# Redesigning a nanobody against acyl-CoA-binding protein

The starting design is a 118-residue nanobody that sits across a helix and the following loop of an acyl-CoA-binding protein from flowering plants (Mesangiospermae), with its framework reaching the target's C-terminal end.

Target sequence: MGLKEEFEEHAEKVKTLPAAPSNDDMLILYGLYKQATVGPVNTSRPGMFNMREKYKWDAWKAVEGKSKEEAMGDYITKVKQLFEAAGSS

Starting nanobody: QVQLVESGGGLVQAGGSLRLSCAASGFTISGAVFAWFRRAPGKEREFVAAIRVKSGRTFYTDSVKGRFTISRDHAKNTVSLQMNSLRPEDTAVYYCATRPAGEREGYWGQGTRVTVSA

The predicted pose of the binder on its target:
Amino acid sequence: MGLKEEFEEHAEKVKTLPAAPSNDDMLILYGLYKQATVGPVNTSRPGMFNMREKYKWDAWKAVEGKSKEEAMGDYITKVKQLFEAAGSS
Amino acid sequence: QVQLVESGGGLVQAGGSLRLSCAASGFTISGAVFAWFRRAPGKEREFVAAIRVKSGRTFYTDSVKGRFTISRDHAKNTVSLQMNSLRPEDTAVYYCATRPAGEREGYWGQGTRVTVSA
């Protein structure tokens, strides 16, 4: 299975976690997903009246230095960690 | 109130098959996600298989791909795990877990023991 296919599989698999990821983990996943699929941020930072969108944009901005392949790998790693944590609880 | 009851565990020789069942009550399974986890002696609980009930999309850990099949039955309000070509390494307590549609928290069953003898 190639990296992109594994990434896409994990993006779907994460939806099957027994408990929804925390808000912080959701932001991490969001930023890596955008970097993996779009690349570096290509929009202006949302204003103060769009706080949810601002947090999401900041999460994307925080990973802009990663290649798409690095972001895919880090996304996969994060999803695996979330499943390991679900098993330990 | 949400409850999950696993059944179908037991003792089986290597190469044999078992079918685990997870009966859900207190909600309808449509729109839910279900997963099977297992805990081998002295180990942490690990992911085995999952299903998104609405779409039927399934996921498996690598060590069980091609041997285990997770499935849903809307009419019986159950999720099942067909386990074929069993190996001693599959020996564990198997737990069913669910997150019903619209909920953030998950629910766990009590587990069913599977022992695979050489």

Every structure and verdict here comes from prediction, and none from measurement. Residues are numbered sequentially along each chain, without an antibody numbering scheme.

The binder's CDR2 lies over the target helix from Glu9 to Thr16, joined by Val33 of CDR1. CDR3 follows the target's backbone from Lys15 to Pro21, hydrogen-bonding along the way. In the framework, Phe37 and Trp108 meet target Pro18, Phe47 rests against target Lys13 and Phe83, and Arg45 reaches target Gly87 and Ser89.

Each step changes the parent, meaning the best binder so far.

## Arg52 to Glu, Phe59 to Val and Gly106 to Arg

What happens when both CDR2 and CDR3 change? The variant comes out far behind in the prediction, with no reliable placement on the target. In the parent, Arg52 forms a salt bridge with target Glu12, Phe59 covers the helix, and Gly106 shares a backbone hydrogen bond with target Pro18. Disturbing any of these could be responsible.

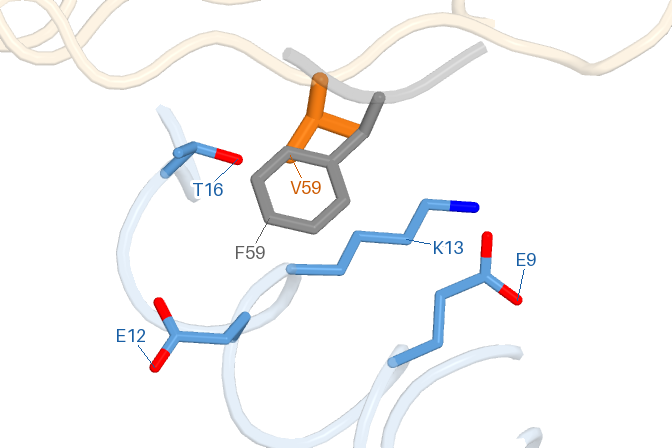
Phe59 to Val beside target Glu9, Glu12, Lys13 and Thr16, with the old side chain gray, the new one orange and target residues blue. Here and below, any dashes link polar atoms that lie close in one sampled model; the discussion ignores those that don't recur across predictions.

## Arg99 to Val

Can valine stand in for this CDR3 arginine? The change is expected to hurt badly. Arg99 donates hydrogen bonds to the backbone of target Lys15 and Leu17 while lying along Pro18, Ala19 and Ala20. Valine has neither the reach nor the side-chain donors, which may be why no convincing complex emerges.

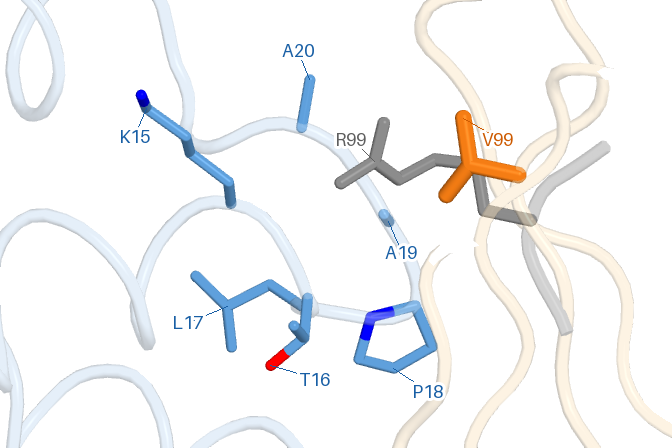
Arg99 to Val, with target Lys15 through Ala20.

## Phe59 to Arg

How does a positive charge fare in place of this CDR2 ring? It underperforms severely in silico, leaving the binding mode uncertain. Phe59 spreads across target Glu9, Glu12, Lys13 and Thr16. Arginine might pair with the glutamates, but charged residues also have hydrocarbon stems, and these seem better served by a flat, nonpolar ring.

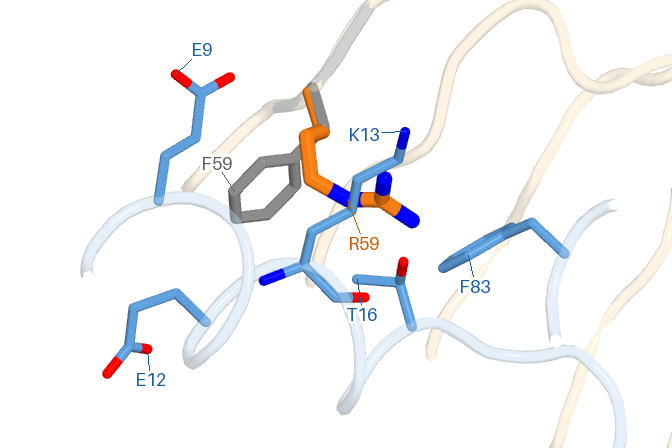
Phe59 to Arg, laid onto the parent's pose near target Glu9, Glu12, Lys13, Thr16 and Phe83.

## Val33 to Arg

What about an arginine in CDR1? This variant comes out behind in the prediction. Val33 rests on target Thr16; arginine keeps that contact, extends to Lys15 and hydrogen-bonds to its backbone. The contacts look richer, so they do not explain the setback.

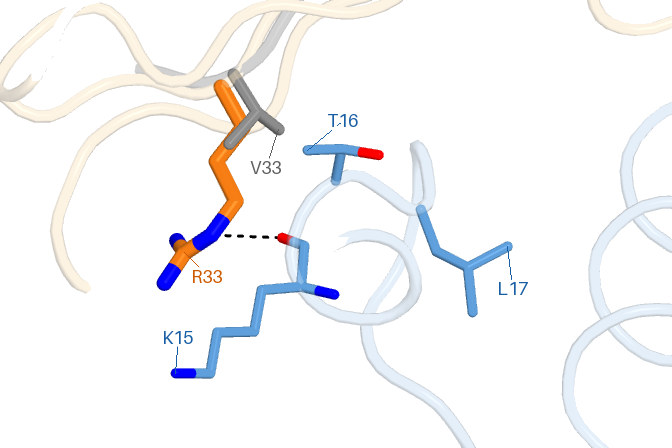
Val33 to Arg, with target Lys15, Thr16 and Leu17.

## Ala50 to Leu

Does a larger hydrophobic residue suit this CDR2 position? Leucine is expected to hurt greatly, and the binder cannot be placed with confidence. Ala50 already lies against target Thr16, so there is probably little room beyond its methyl group.

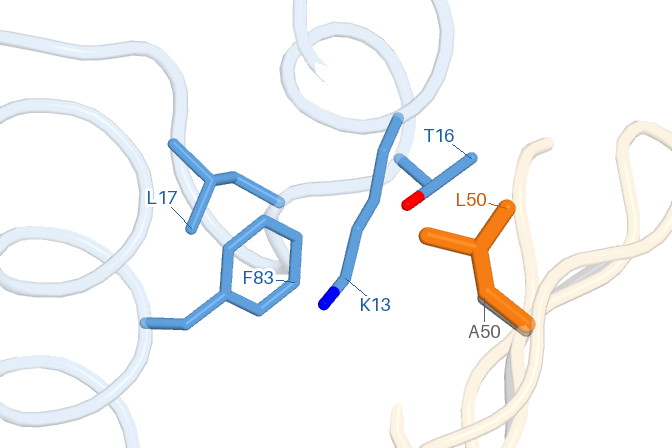
Ala50 to Leu, superimposed on the parent's pose with target Lys13, Thr16, Leu17 and Phe83.

## Phe59 to Gln, Arg99 to Ile and Glu105 to Trp

Where does this combination land? Far behind the parent in the prediction, without a dependable pose. It removes both the ring over the target helix and the arginine that holds the loop, while Glu105 in CDR3 only grazes target Pro18 in the parent. The step cannot separate their contributions.

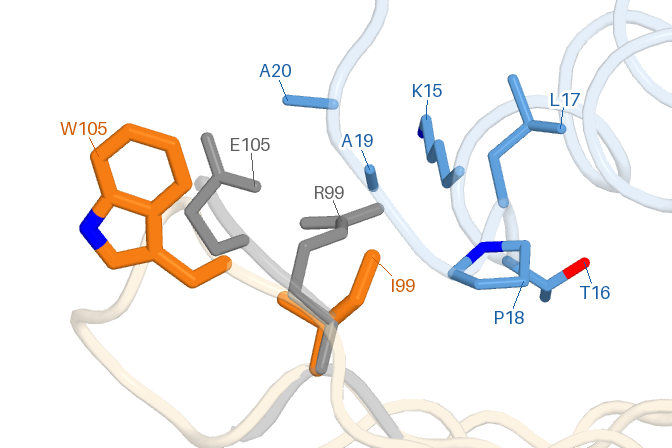
Arg99 to Ile and Glu105 to Trp, laid onto the parent's pose by target Lys15 through Ala20.

## Arg99 to Gly

What if position 99 has no side chain? Glycine underperforms by a wide margin in silico, giving no well-defined complex. It cannot replace arginine's bonds to target Lys15 and Leu17, and its flexibility may also loosen CDR3.

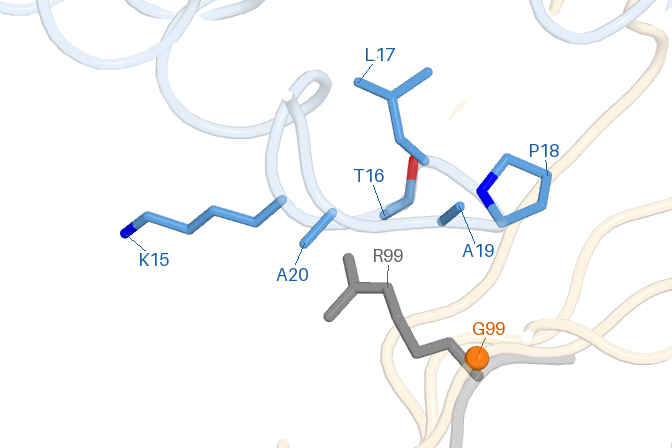
Arg99 to Gly, overlaid on the parent's pose with target Lys15 through Ala20.

## Ala97 to Phe, Glu105 to Tyr and Gly106 to Trp

How does CDR3 take to added aromatic rings? Together they are expected to hurt severely, and the pose becomes unreliable. In the parent all three positions border target Pro18: Ala97 presses against it, Glu105 brushes it and Gly106 bonds to its backbone. Crowding is plausible, though no single ring can be blamed.

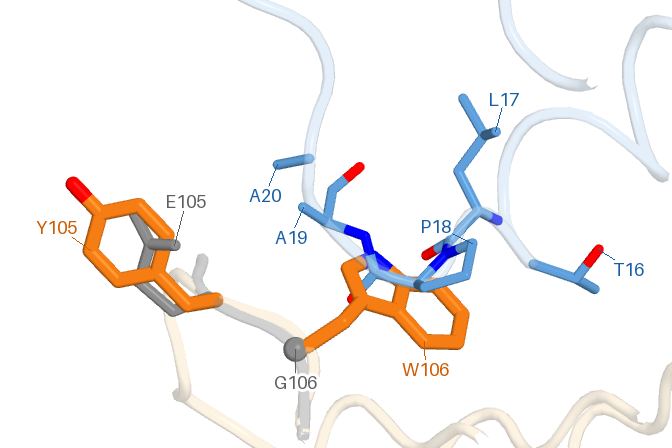
Gly106 to Trp and Glu105 to Tyr, laid onto the parent's pose near target Thr16 through Ala20.

## Arg99 to Asn

Will another polar side chain serve? Asparagine comes out far behind in the prediction, with no trustworthy placement. Its amide can donate hydrogen bonds, but it is uncharged and probably too short to run along target Pro18 to Ala20 and reach the Lys15 backbone as arginine does.

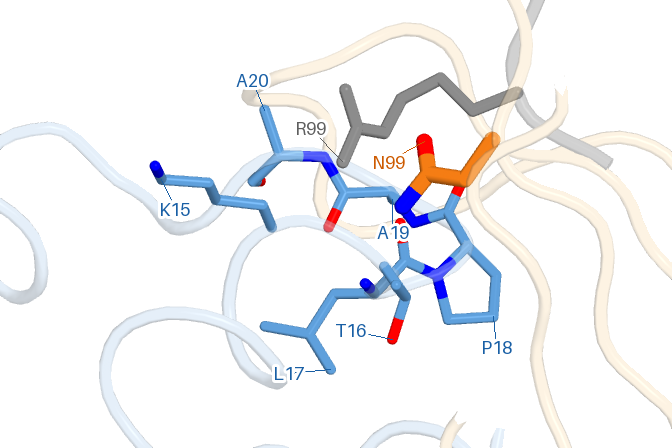
Arg99 to Asn, superimposed on the parent's pose with target Lys15 through Ala20.

## Thr98 to Trp

And a tryptophan one position earlier in CDR3? In silico it underperforms heavily, yielding no clear binding mode. Thr98 hardly meets target Pro18, so lost contact is a poor explanation. The bulky ring may instead disturb the shape of the binder's own loop.

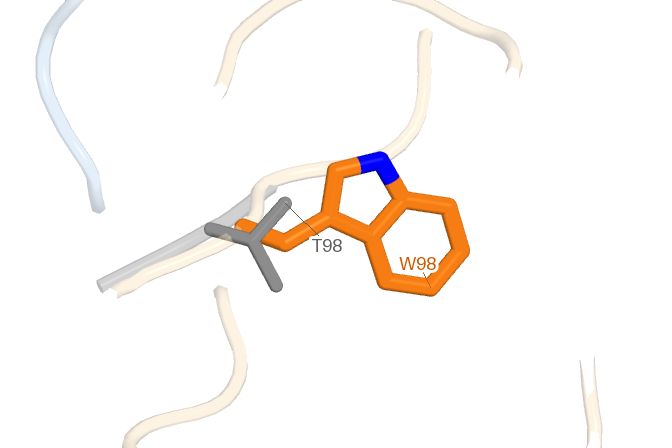
Thr98 to Trp, with no target residue near enough to draw.

## Arg52 to Leu

What follows from trading this CDR2 charge for a hydrophobic side chain? The variant outperforms the parent in silico. Arg52 pairs with target Glu12 but also sits near the positive Lys15. Leucine gives up the salt bridge and keeps the packing against Lys15 and Thr16, suggesting that relief from repulsion outweighs the lost pairing. Leu52 is carried forward.

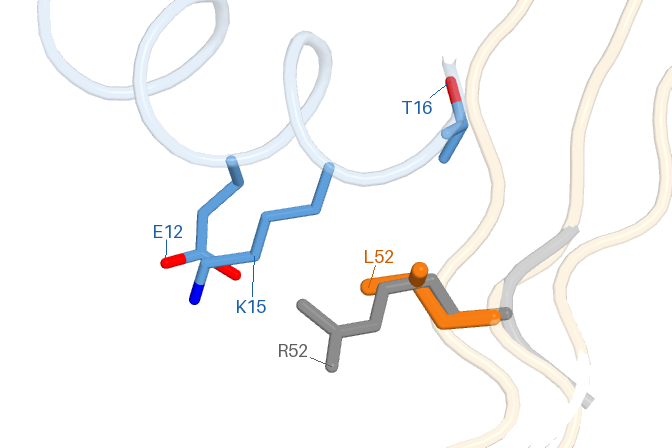
Arg52 to Leu, with target Glu12, Lys15 and Thr16.

## Glu105 to Gln

Does it matter if this CDR3 acid becomes an amide? The change is expected to help, and Gln105 joins Leu52 in the parent. Both residues at position 105 merely skim target Pro18 and Ala19, so the contacts offer no explanation. Perhaps a neutral group of similar size sits more easily beside this nonpolar stretch.

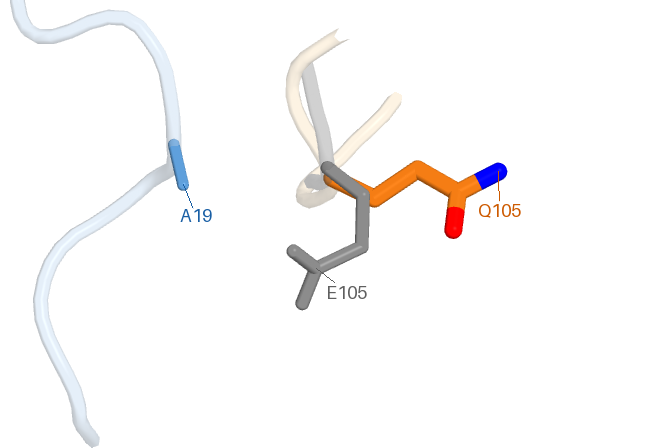
Glu105 to Gln, with target Ala19.

## Leu52 to Tyr, Arg57 to Lys and Arg104 to Glu

How does the new parent respond to these changes in CDR2 and CDR3? The prediction puts the variant far behind, its pose unresolved. In the parent, Leu52 lies against target Lys15 and Thr16, Arg57 only brushes the helix, and Arg104 bonds to the backbone of target Ala20 and Pro21. Tyrosine's bulk or the charge reversal could be at fault, but neither is tested alone.

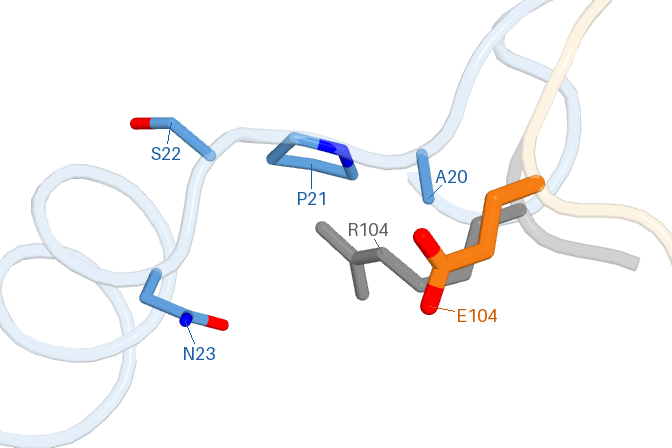
Arg104 to Glu, with target Ala20, Pro21, Ser22 and Asn23.

## Gln105 to Phe

Would phenylalanine suit position 105? It is expected to hurt a great deal, and no credible complex appears. Glutamine's faint contact with target Pro18 and Ala19 does not account for that. Since both side chains are neutral, size or polarity apparently matters here as well as charge.

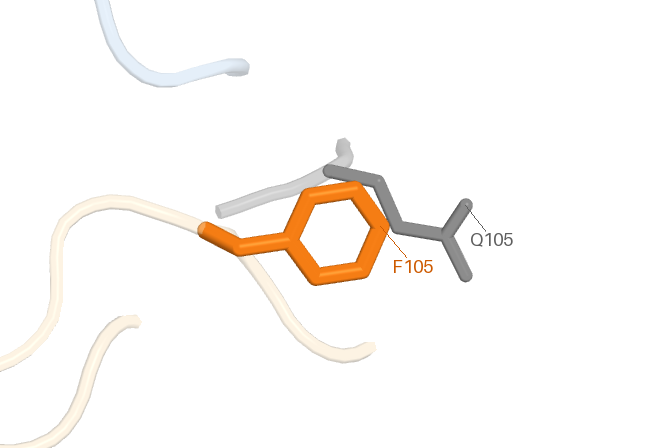
Gln105 to Phe, with no target residue close enough to show.

## Ala32 to Ser, Val33 to Arg and Lys54 to Arg

What do these CDR1 and CDR2 changes do together? They come out ahead in the prediction, and all three are kept. Binder positions 32 and 54 make no lasting target contact before or after. Arg33 retains valine's contact with target Thr16 and adds a hydrogen bond to the Lys15 backbone.

That same bond forms in the earlier step where Arg33 alone underperforms. Replacing Arg52 may have made another positive charge tolerable near target Lys15, but the other changes could equally matter, so the credit stays with the group.

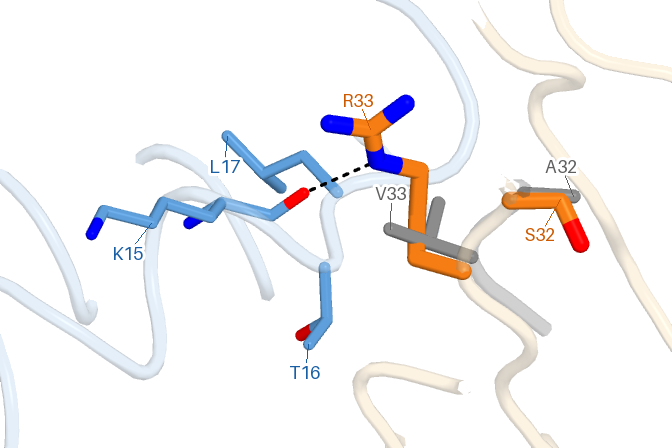
Val33 to Arg and Ala32 to Ser, with target Lys15, Thr16 and Leu17.

## Arg99 to Ser

Can this parent accept serine at position 99? The variant underperforms sharply in silico. Serine loses the bonds to target Lys15 and Leu17 and scarcely reaches Pro18. The effects spread: binder Gly106 loses its bond to target Pro18, and binder Arg45 exchanges its bonds to target Gly87 and Ser89 for a backbone-to-backbone bond with Gly87. Arg99 thus appears to position more of the interface than it touches.

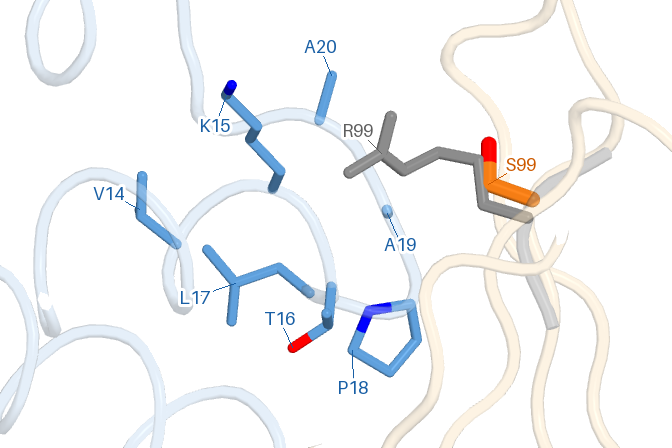
Arg99 to Ser, with target Val14 through Ala20.

## The resulting design and what the target wants

The best design carries Ala32 to Ser, Val33 to Arg, Arg52 to Leu, Lys54 to Arg and Glu105 to Gln. It far outperforms the start in silico, with a confidently predicted interface.

Final nanobody: QVQLVESGGGLVQAGGSLRLSCAASGFTISGSRFAWFRRAPGKEREFVAAILVRSGRTFYTDSVKGRFTISRDHAKNTVSLQMNSLRPEDTAVYYCATRPAGERQGYWGQGTRVTVSA

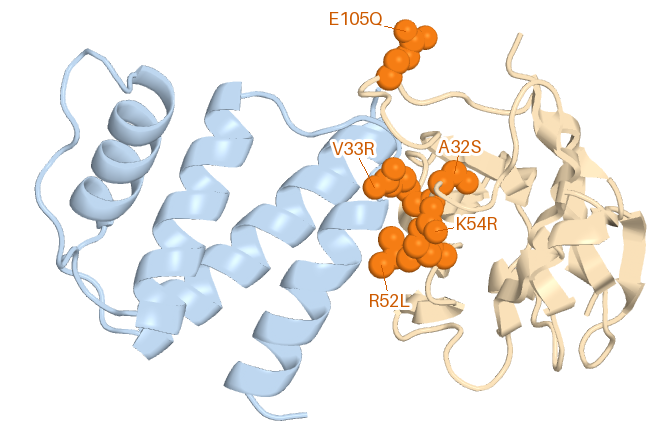
The whole final complex, with the target pale blue, the binder pale orange and side chains that differ from the start as orange spheres.

The predictions favor a binder that hydrogen-bonds to the target's backbone from Lys15 to Pro21 and encloses Pro18. Binder Arg99 is central, with every replacement tried falling far behind. Arg33, Arg104 and Gly106 supply further bonds, while small Ala97 and aromatic Phe37 and Trp108 surround the proline. Framework Arg45 and Phe47 extend the interface toward the target's C-terminus, though neither is varied.

Along the target helix, the predictions favor nonpolar binder side chains of fitting size: a ring at 59, alanine at 50 and leucine at 52. At the rim, they prefer a neutral, polar glutamine at 105. They argue against shortening Arg99, replacing Phe59 with a positive charge, or adding bulk at binder positions 50, 98 and 105.